Client: The target is the UPF0758 domain-containing protein from Staphylococcus chromogenes.

Target sequence: MPRIKDLSPDEMPKERLLQNGAKSLSNTELIAILINTGSKGYSSIDIASRLLSYSQGLQSLKDLSLQELLSFDGIGQSKSTTLLAAFEIAHRINARTTSTQLVPIKNLIKLLKCFIMS

Starting minibinder: SKKKKREGLERLMYFIVWLAVRGDLEEAAVWAGIFIADANDPDADEFDEDFFRARKRNYARQHGIDPAELSDDALQRLAEELA

Predicted complex (target, then binder):
């Protein structure tokens, strides 16, 4: 039975998503996937860990401004806007409604199509 | 090419929608994030469709879903009906 220490932490996030799905990923692994690649001597995992340490968790990370994100080594305009957009879409997917409407699905489709068109 | 990338992202969008309808909101949110990361990368001409399709196959197996229900055509029809 393979143990977790037989796999490098640096190879884990995409393989875990592939094999076991999103629920199996730590917050650090989730953010590392969105960051995709490391930069300036930091791995994507290093950058994700530093962000989560700074914000003291995922809930506070979603509230960082663009300027705060840009202050981190290895996070430029593309990575910061990607993180902010991903947080907003996750919020809209999980938005609680007090009604029986299914409006969030139509809005999700419209929103994702905007990224395809640009 | 940009056309090939857009087509791949469109197929991923259909899967994200299906996940959301099914109520697997965590998986849907993660794949939406991957979607955005790929769409926002101006230097990428390709979406890693092999990675996406491997997850789709594993997802179907793990949840006892007939793979035909996750075909590109089936997912596209669902998204178009909901749009």
């Amino acid at each position: 039975m393979p143990r977790i220490k037989d796999l490098s932490p640096d190879e884990m996030p995409k393989e875990r998503l592939l094999q076991n799905g999103a629920k199996s990923l730590s917050n650090t692994e989730l953010i590392a996937i969105l960051i995709n690649t490391g930069s300036k001597g930091y791995s994507s995992i290093d950058i994700a860990s530093r962000l989560l340490s700074y914000s003291q968790g995922l809930q506070s990370l979603k509230d960082l401004s663009l300027q705060e994100l840009l202050s981190f080594d290895g996070i430029g305009q593309s990575k910061s806007t990607t993180l902010l957009a991903a947080f907003e879409i996750a919020h809209r997917i999980n938005a609680r409604t007090t009604s029986t409407q299914l409006v969030p699905i139509k809005n999700l489709i419209k929103l994702l199509k905007c990224f395809i068109m640009s | 090419s940009k056309k090939k990338k857009r087509e791949g992202l469109e197929r991923l969008m259909y899967f994200i929608v299906w996940l959301a309808v099914r109520g697997d909101l965590e998986e849907a949110a993660v794949w939406a994030g991957i979607f955005i990361a790929d769409a926002n990368d101006p230097d990428a001409d390709e979406f890693d469709e092999d990675f996406f399709r491997a997850r789709k196959r594993n997802y179907a197996r793990q949840h006892g879903i007939d793979p035909a229900e996750l075909s590109d055509d089936a997912l596209q029809r669902l998204a178009e009906e909901l749009a």

Consultant: All structures and binding outcomes here are computed from modelled complexes, not measured.

Client: The first trial changes binder Asp41 to Thr and Arg55 to Leu. Asp41, in a loop, has no steady contact; Arg55 lies against target Leu18 and hydrogen-bonds to its backbone. What is the expected outcome?

Consultant: Likely improved binding, so both mutations enter the current lead. Thr41 hydrogen-bonds to target Asn36, Leu55 keeps the nonpolar contact with Leu18, and binder Glu46 gains a salt bridge to target Lys14. Either mutation could be responsible.

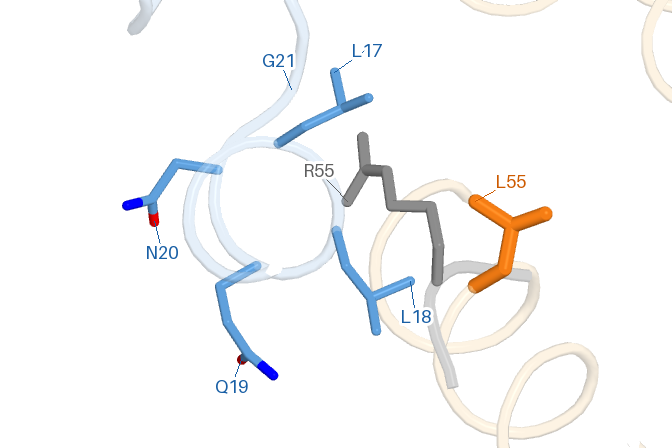
Arg55 to Leu near target Leu18 and Gln19, with the old side chain gray, the new one orange and target residues blue. In every panel, a dashed line is a polar contact in that particular model; the text counts only contacts that most of the models share.

Client: I only have budget for improvements. Does Val17 to Glu with Arg61 to Met qualify? Val17 touches target Ile109, and Arg61 hydrogen-bonds to the backbone of target Gln19.

Consultant: It doesn't; predicted binding falls sharply. Glu17 puts a charge against nonpolar Ile109, and Met61 loses the hydrogen bond. Both could be costly.

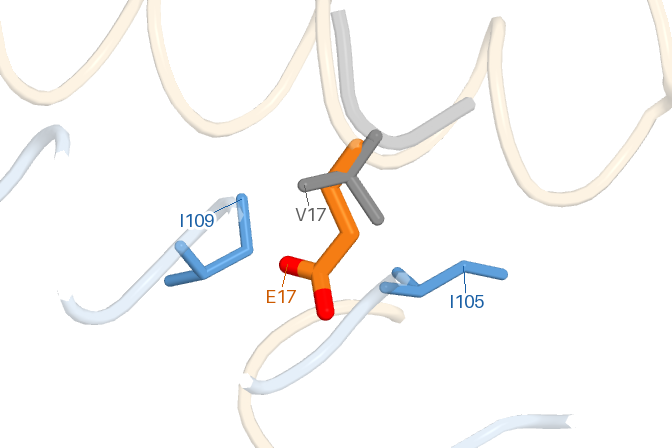
Val17 to Glu beside target Ile105 and Ile109.

Client: Does Glu26 to Trp impair binding? This second-helix residue only grazes target Lys23 and Asn94.

Consultant: Yes, binding is predicted to weaken. Trp26 rests on Lys23, but Glu46's salt bridge and the binder's contacts from Ile34 to target Leu17 and Leu55 to target Leu18 disappear. The bulky ring may shift the fit in this design.

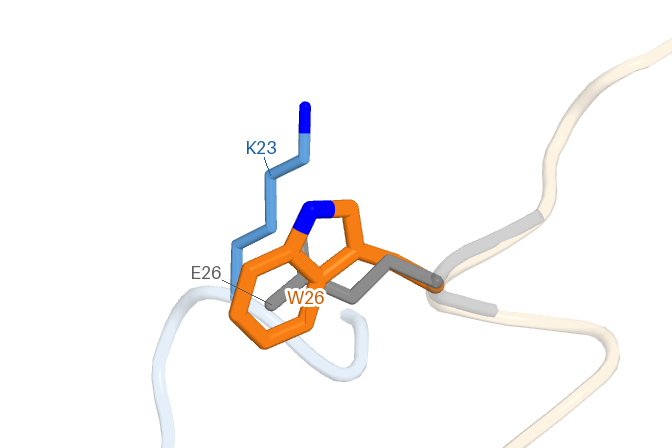
Glu26 to Trp beside target Lys23.

Client: Leu25 to Val with Ala83 to Pro: gain, loss or wash? Leu25 sits against target Ile93, while terminal Ala83 brushes target Lys106 and Ile109.

Consultant: A predicted loss. Val25 touches Ile93 and neighbouring Asn94, and Pro83 hardly reaches Lys106. Binder Asp38 replaces Glu46 as the partner of target Lys14, and Ile34 leaves target Leu17. That rearrangement may matter, but neither mutation is isolated.

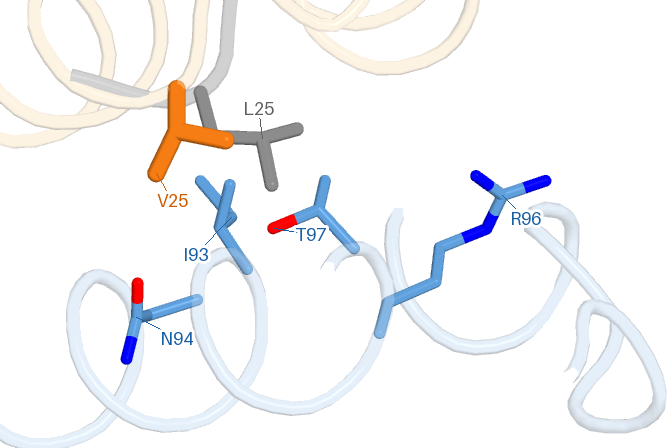
Leu25 to Val near target Ile93 and Asn94.

Client: What is expected from Ala20 to Leu, in the first helix? The alanine scarcely reaches target Gln101 and Ile105.

Consultant: Likely stronger binding, and Leu20 joins the current lead. It contacts both Ile93 and Ile105 of the target, probably filling hydrophobic space that alanine leaves empty.

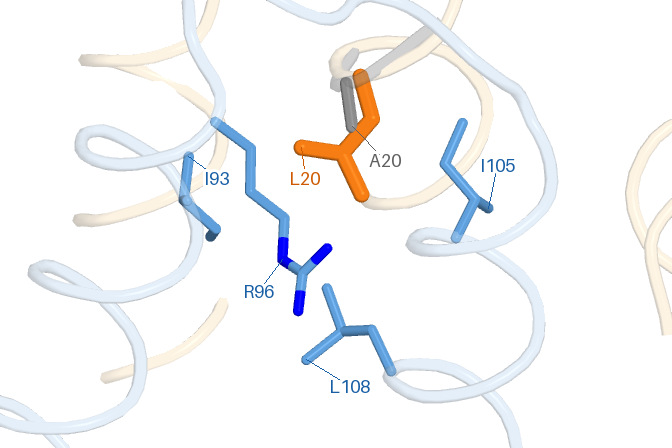
Ala20 to Leu near target Ile93 and Ile105.

Client: Does Ile36 to Gln with Ala79 to Tyr earn a place in my budget? Ile36 nestles among target Thr82, Ala85, Ile89 and Phe115; Ala79 skims target Ile109.

Consultant: No; predicted binding drops steeply, and the complex cannot be modelled reliably. A polar amide may suit that largely nonpolar pocket poorly, though the bulky tyrosine could also interfere.

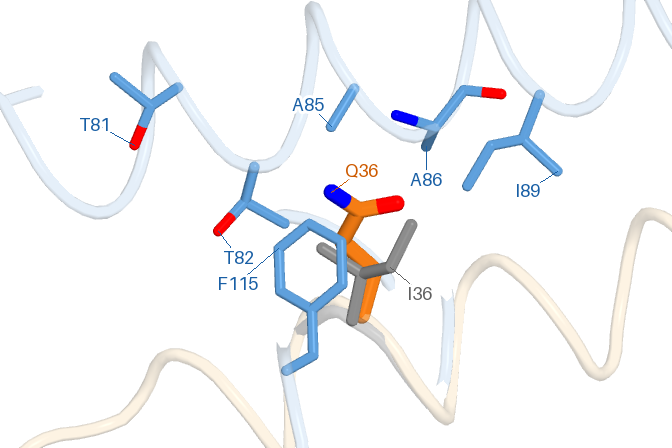
Ile36 to Gln, overlaid on the earlier design's pose, among target Thr82, Ala85, Ile89 and Phe115.

Client: Does Phe35 to Leu hurt binding? The ring touches target Leu112, Phe115 and Ile116.

Consultant: No, it improves predicted binding and is carried forward. Of those partners, Leu35 keeps only Ile116, so the contacts don't explain the gain. Perhaps a smaller hydrophobic side chain lets the helix settle more comfortably.

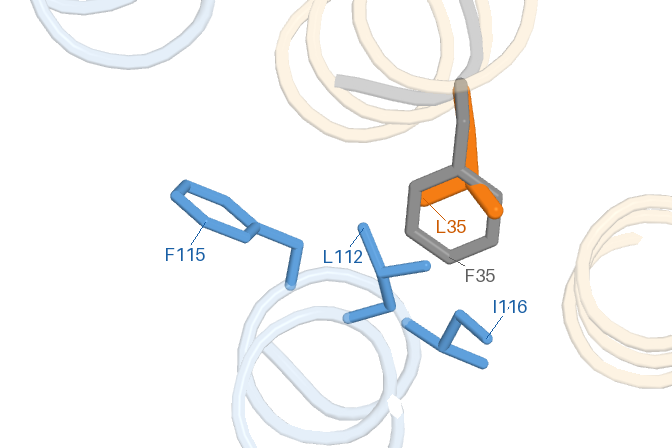
Phe35 to Leu near target Leu112, Phe115 and Ile116.

Client: A quick check on Glu81 to Asp, in the fourth helix, where the glutamate has no lasting target contact?

Consultant: A predicted wash, leaving the current lead unchanged. Asp81 keeps the charge and likewise stays clear of the target.

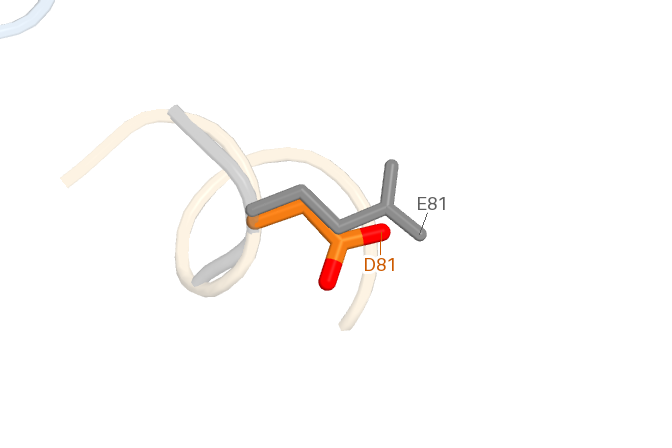
Glu81 to Asp, with no target residue close enough to draw.

Client: How should Phe51 to Leu compare with the current lead? This third-helix ring rests on target Leu18.

Consultant: Likely much weaker binding. Leu51 still touches Leu18, so the contacts offer little explanation. The larger ring may cover it better or support the binder's own fold.

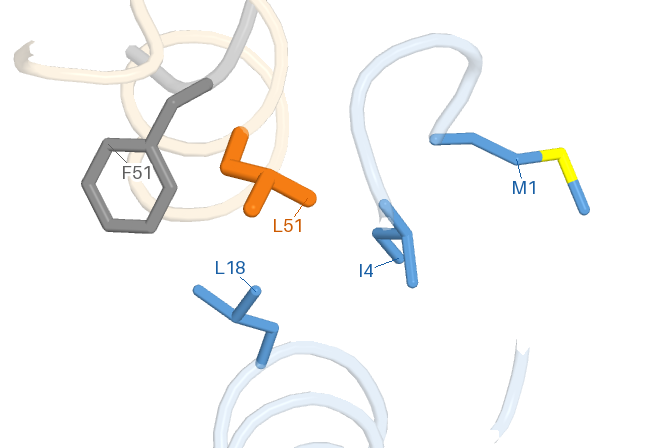
Phe51 to Leu near target Met1, Ile4 and Leu18.

Client: Does Asn40 to Ile qualify as an improvement? Asn40 hydrogen-bonds to target Thr82 and has a backbone hydrogen bond with target Ser78.

Consultant: It doesn't; predicted binding is far worse, with no dependable bound arrangement. Isoleucine's side chain cannot hydrogen-bond, which probably removes a polar anchor.

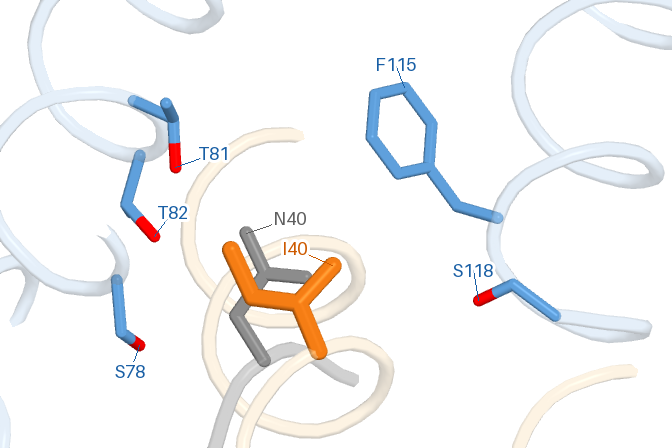
Asn40 to Ile near target Ser78, Thr82 and Phe115.

Client: Is Met13 to Glu damaging? From the first helix, Met13 contacts target Ile109, Leu112, Lys113 and Ile116.

Consultant: Yes, severely, in the prediction. Glu13 forms a salt bridge with Lys113 but loses Ile109, and binder Leu82 leaves target Ile105. The ion pair probably cannot repay the cost of putting a charge among hydrophobic residues.

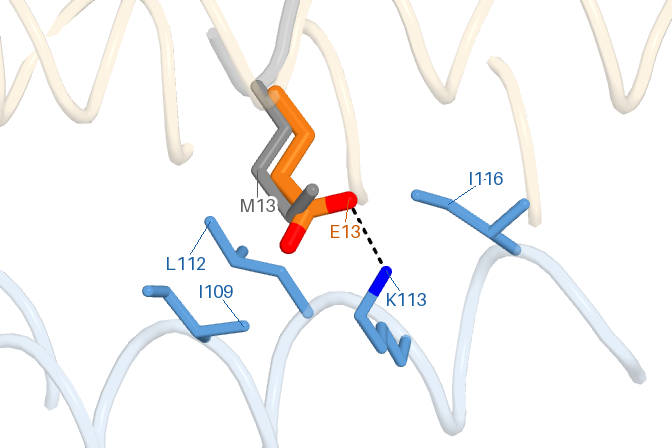
Met13 to Glu near target Ile109, Leu112, Lys113 and Ile116.

Client: Gain, loss or wash for Asn40 to Glu, at the position bonded to target Ser78 and Thr82?

Consultant: A large predicted loss. Glu40 keeps the backbone bond with Ser78 and touches target Phe115, but loses the bond to Thr82. Together with the isoleucine result, this suggests the site needs asparagine's short, neutral amide.

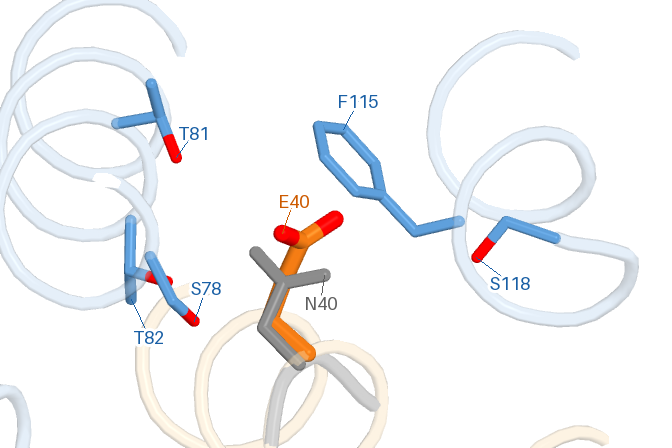
Asn40 to Glu near target Ser78, Thr82 and Phe115.

Client: What is the forecast for Ile36 to Asn with Asn58 to Asp? Ile36 occupies the pocket by target Ile89 and Phe115; Asn58 hydrogen-bonds to the backbone of target Leu18.

Consultant: Likely greatly impaired, with no trustworthy placement of the binder. Asn36 would make a hydrophobic contact polar, and Asp58 cannot donate a side-chain hydrogen bond. Either might suffice.

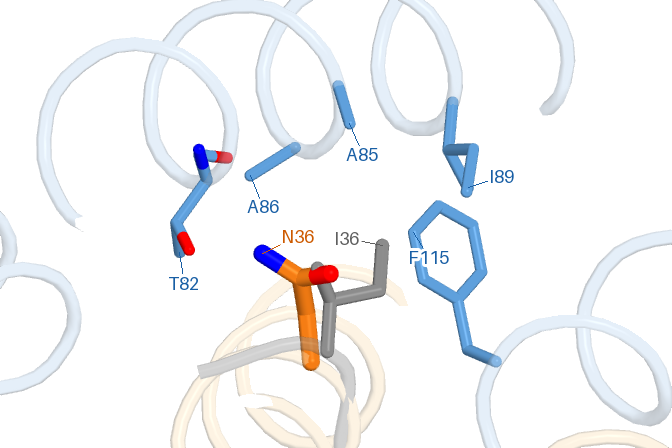
Ile36 to Asn, overlaid on the earlier design's pose, near target Thr82, Ala85, Ile89 and Phe115.

Client: Is Arg6 to Gln with Ile36 to Tyr worth funding? Arg6 lies along target Ile116 and Met117, and Ile36 sits in that same pocket.

Consultant: No; expected binding falls heavily, and the bound geometry is uncertain. Tyrosine may be too large for the pocket, although losing Arg6's contacts could contribute.

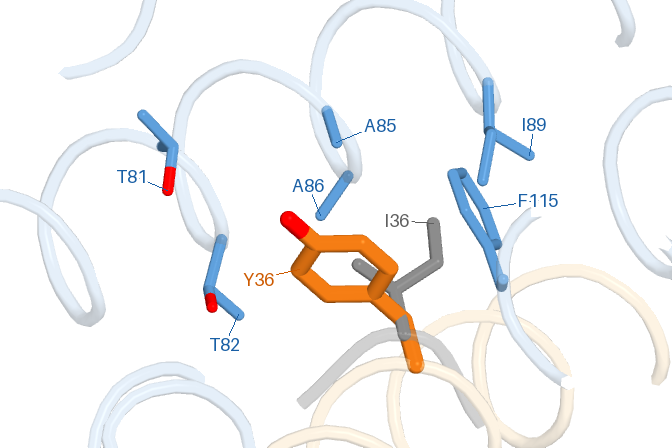
Ile36 to Tyr among target Thr82, Ala85, Ile89 and Phe115.

Client: Does Leu20 to Met with Glu26 to Trp weaken binding? Leu20 touches target Ile93 and Ile105, and Glu26 now rests on target Lys23.

Consultant: No; predicted binding is about level, so the current lead stands. Met20 keeps both partners and adds target Leu108, Trp26 touches Lys23, and binder Ile16 loses target Leu112. Methionine may offset a tryptophan penalty, or this design may simply tolerate the ring better.

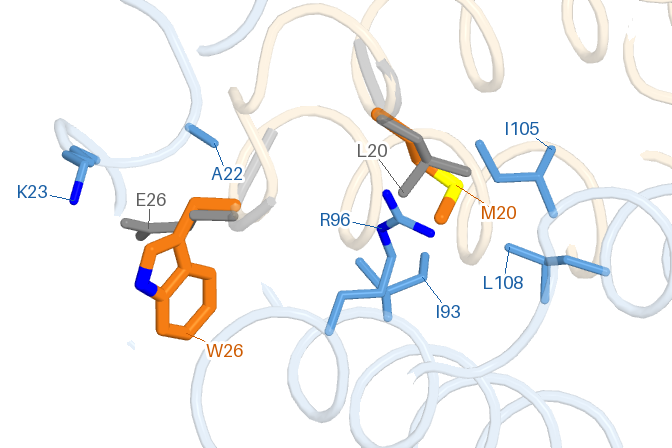
Leu20 to Met and Glu26 to Trp near target Lys23, Ile93, Ile105 and Leu108.

Client: Which way does Glu27 to His go? Glu27 lies against target Gly21 and Ala22, hydrogen-bonding to Ala22's backbone.

Consultant: A major predicted loss. His27 only grazes those residues, the hydrogen bond is gone, and binder Val30 loses target Leu30. Glutamate's carboxylate probably anchors this end of the helix by accepting a backbone hydrogen bond.

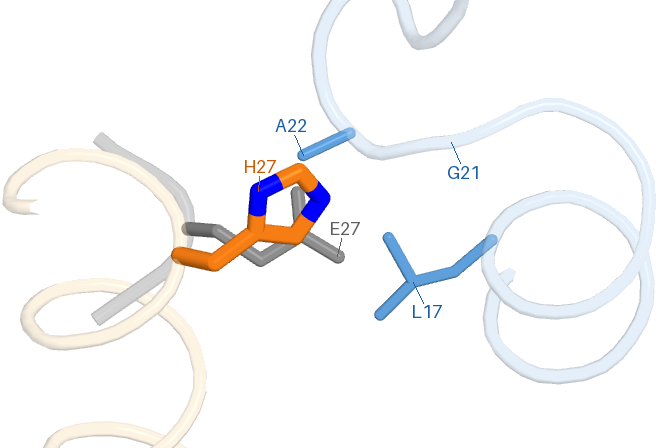
Glu27 to His near target Gly21 and Ala22.

Client: What should I expect from Glu46 to Arg with Glu81 to Pro? Glu46, in a loop, pairs with target Lys14; Glu81 has no steady partner.

Consultant: Likely weaker binding. Arg46 forms a salt bridge with target Glu11 but brings positive charge close to Lys14, while Pro81 brushes target Lys106. Repulsion is plausible, though proline could also disturb the fourth helix.

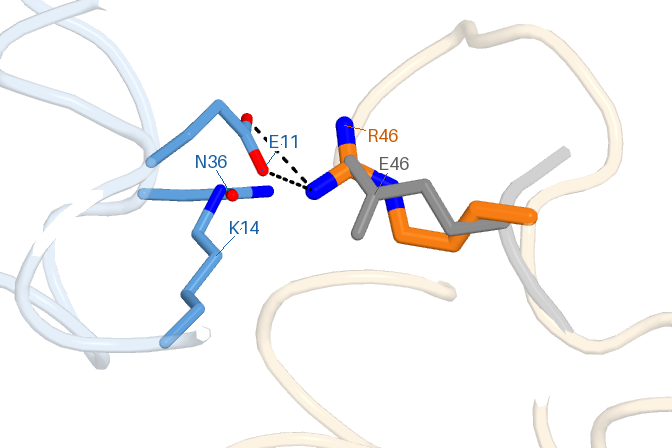
Glu46 to Arg near target Glu11 and Lys14.

Client: Does Glu81 to Phe, at that contact-free position, make the budget?

Consultant: It doesn't; predicted binding is essentially flat. Like aspartate, phenylalanine finds no steady partner, so this side chain seems to matter little to the interface.

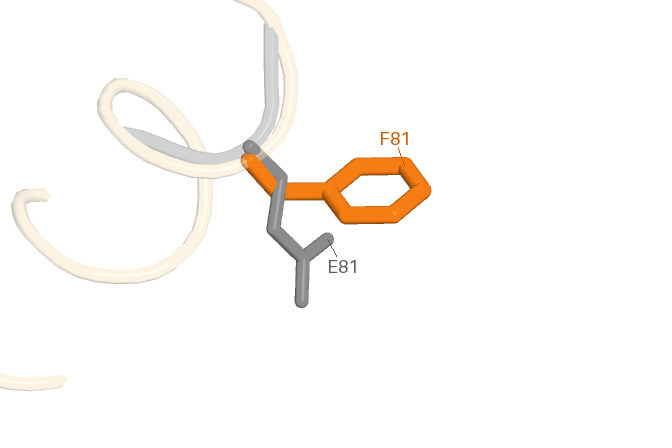
Glu81 to Phe, with no target residue near enough to show.

Client: Which design is best overall?

Consultant: The one carrying Ala20 to Leu, Phe35 to Leu, Asp41 to Thr and Arg55 to Leu. Its interface is modelled confidently, and its predicted binding is far better than the starting design's.

Final sequence: SKKKKREGLERLMYFIVWLLVRGDLEEAAVWAGILIADANTPDADEFDEDFFRALKRNYARQHGIDPAELSDDALQRLAEELA

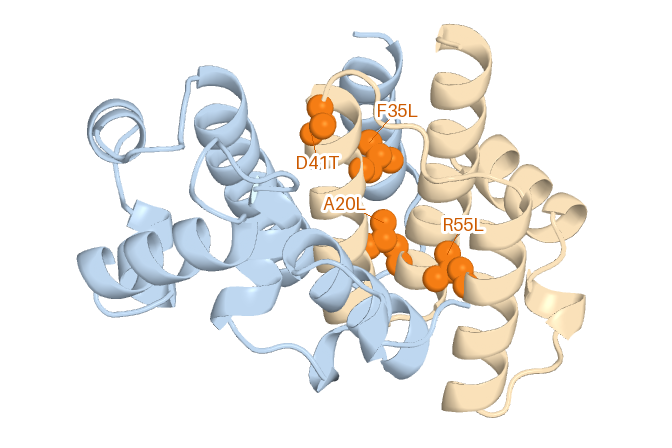
The final complex, with the target pale blue, the binder pale orange and side chains that differ from the start as orange spheres.

Client: What does this target want from a binder?

Consultant: The predictions favor well-fitted hydrophobic side chains. Binder Met13, Val17, Leu20 and Leu35 cover the target surface formed by Ile93, Ile105, Ile109, Leu112 and Ile116. Size matters both ways: leucine beats alanine at 20 and phenylalanine at 35, yet phenylalanine is preferred at 51, beside target Leu18. Binder Ile36 appears to suit the pocket by target Ile89 and Phe115, although its replacements all come with second mutations.

They also favor specific polar anchors, especially binder Glu27 to the backbone of target Ala22 and binder Asn40 to target Thr82. Evidence for binder Thr41 at target Asn36, Glu46 at target Lys14, and Leu55 and Asn58 at target Leu18 comes from paired mutations.

They argue against charge on the hydrophobic face, even with a salt bridge, and against replacing Glu27 or Asn40. Polar or bulky residues at 36 and positive charge at 46 look risky, while position 81 tolerates change but offers no predicted gain.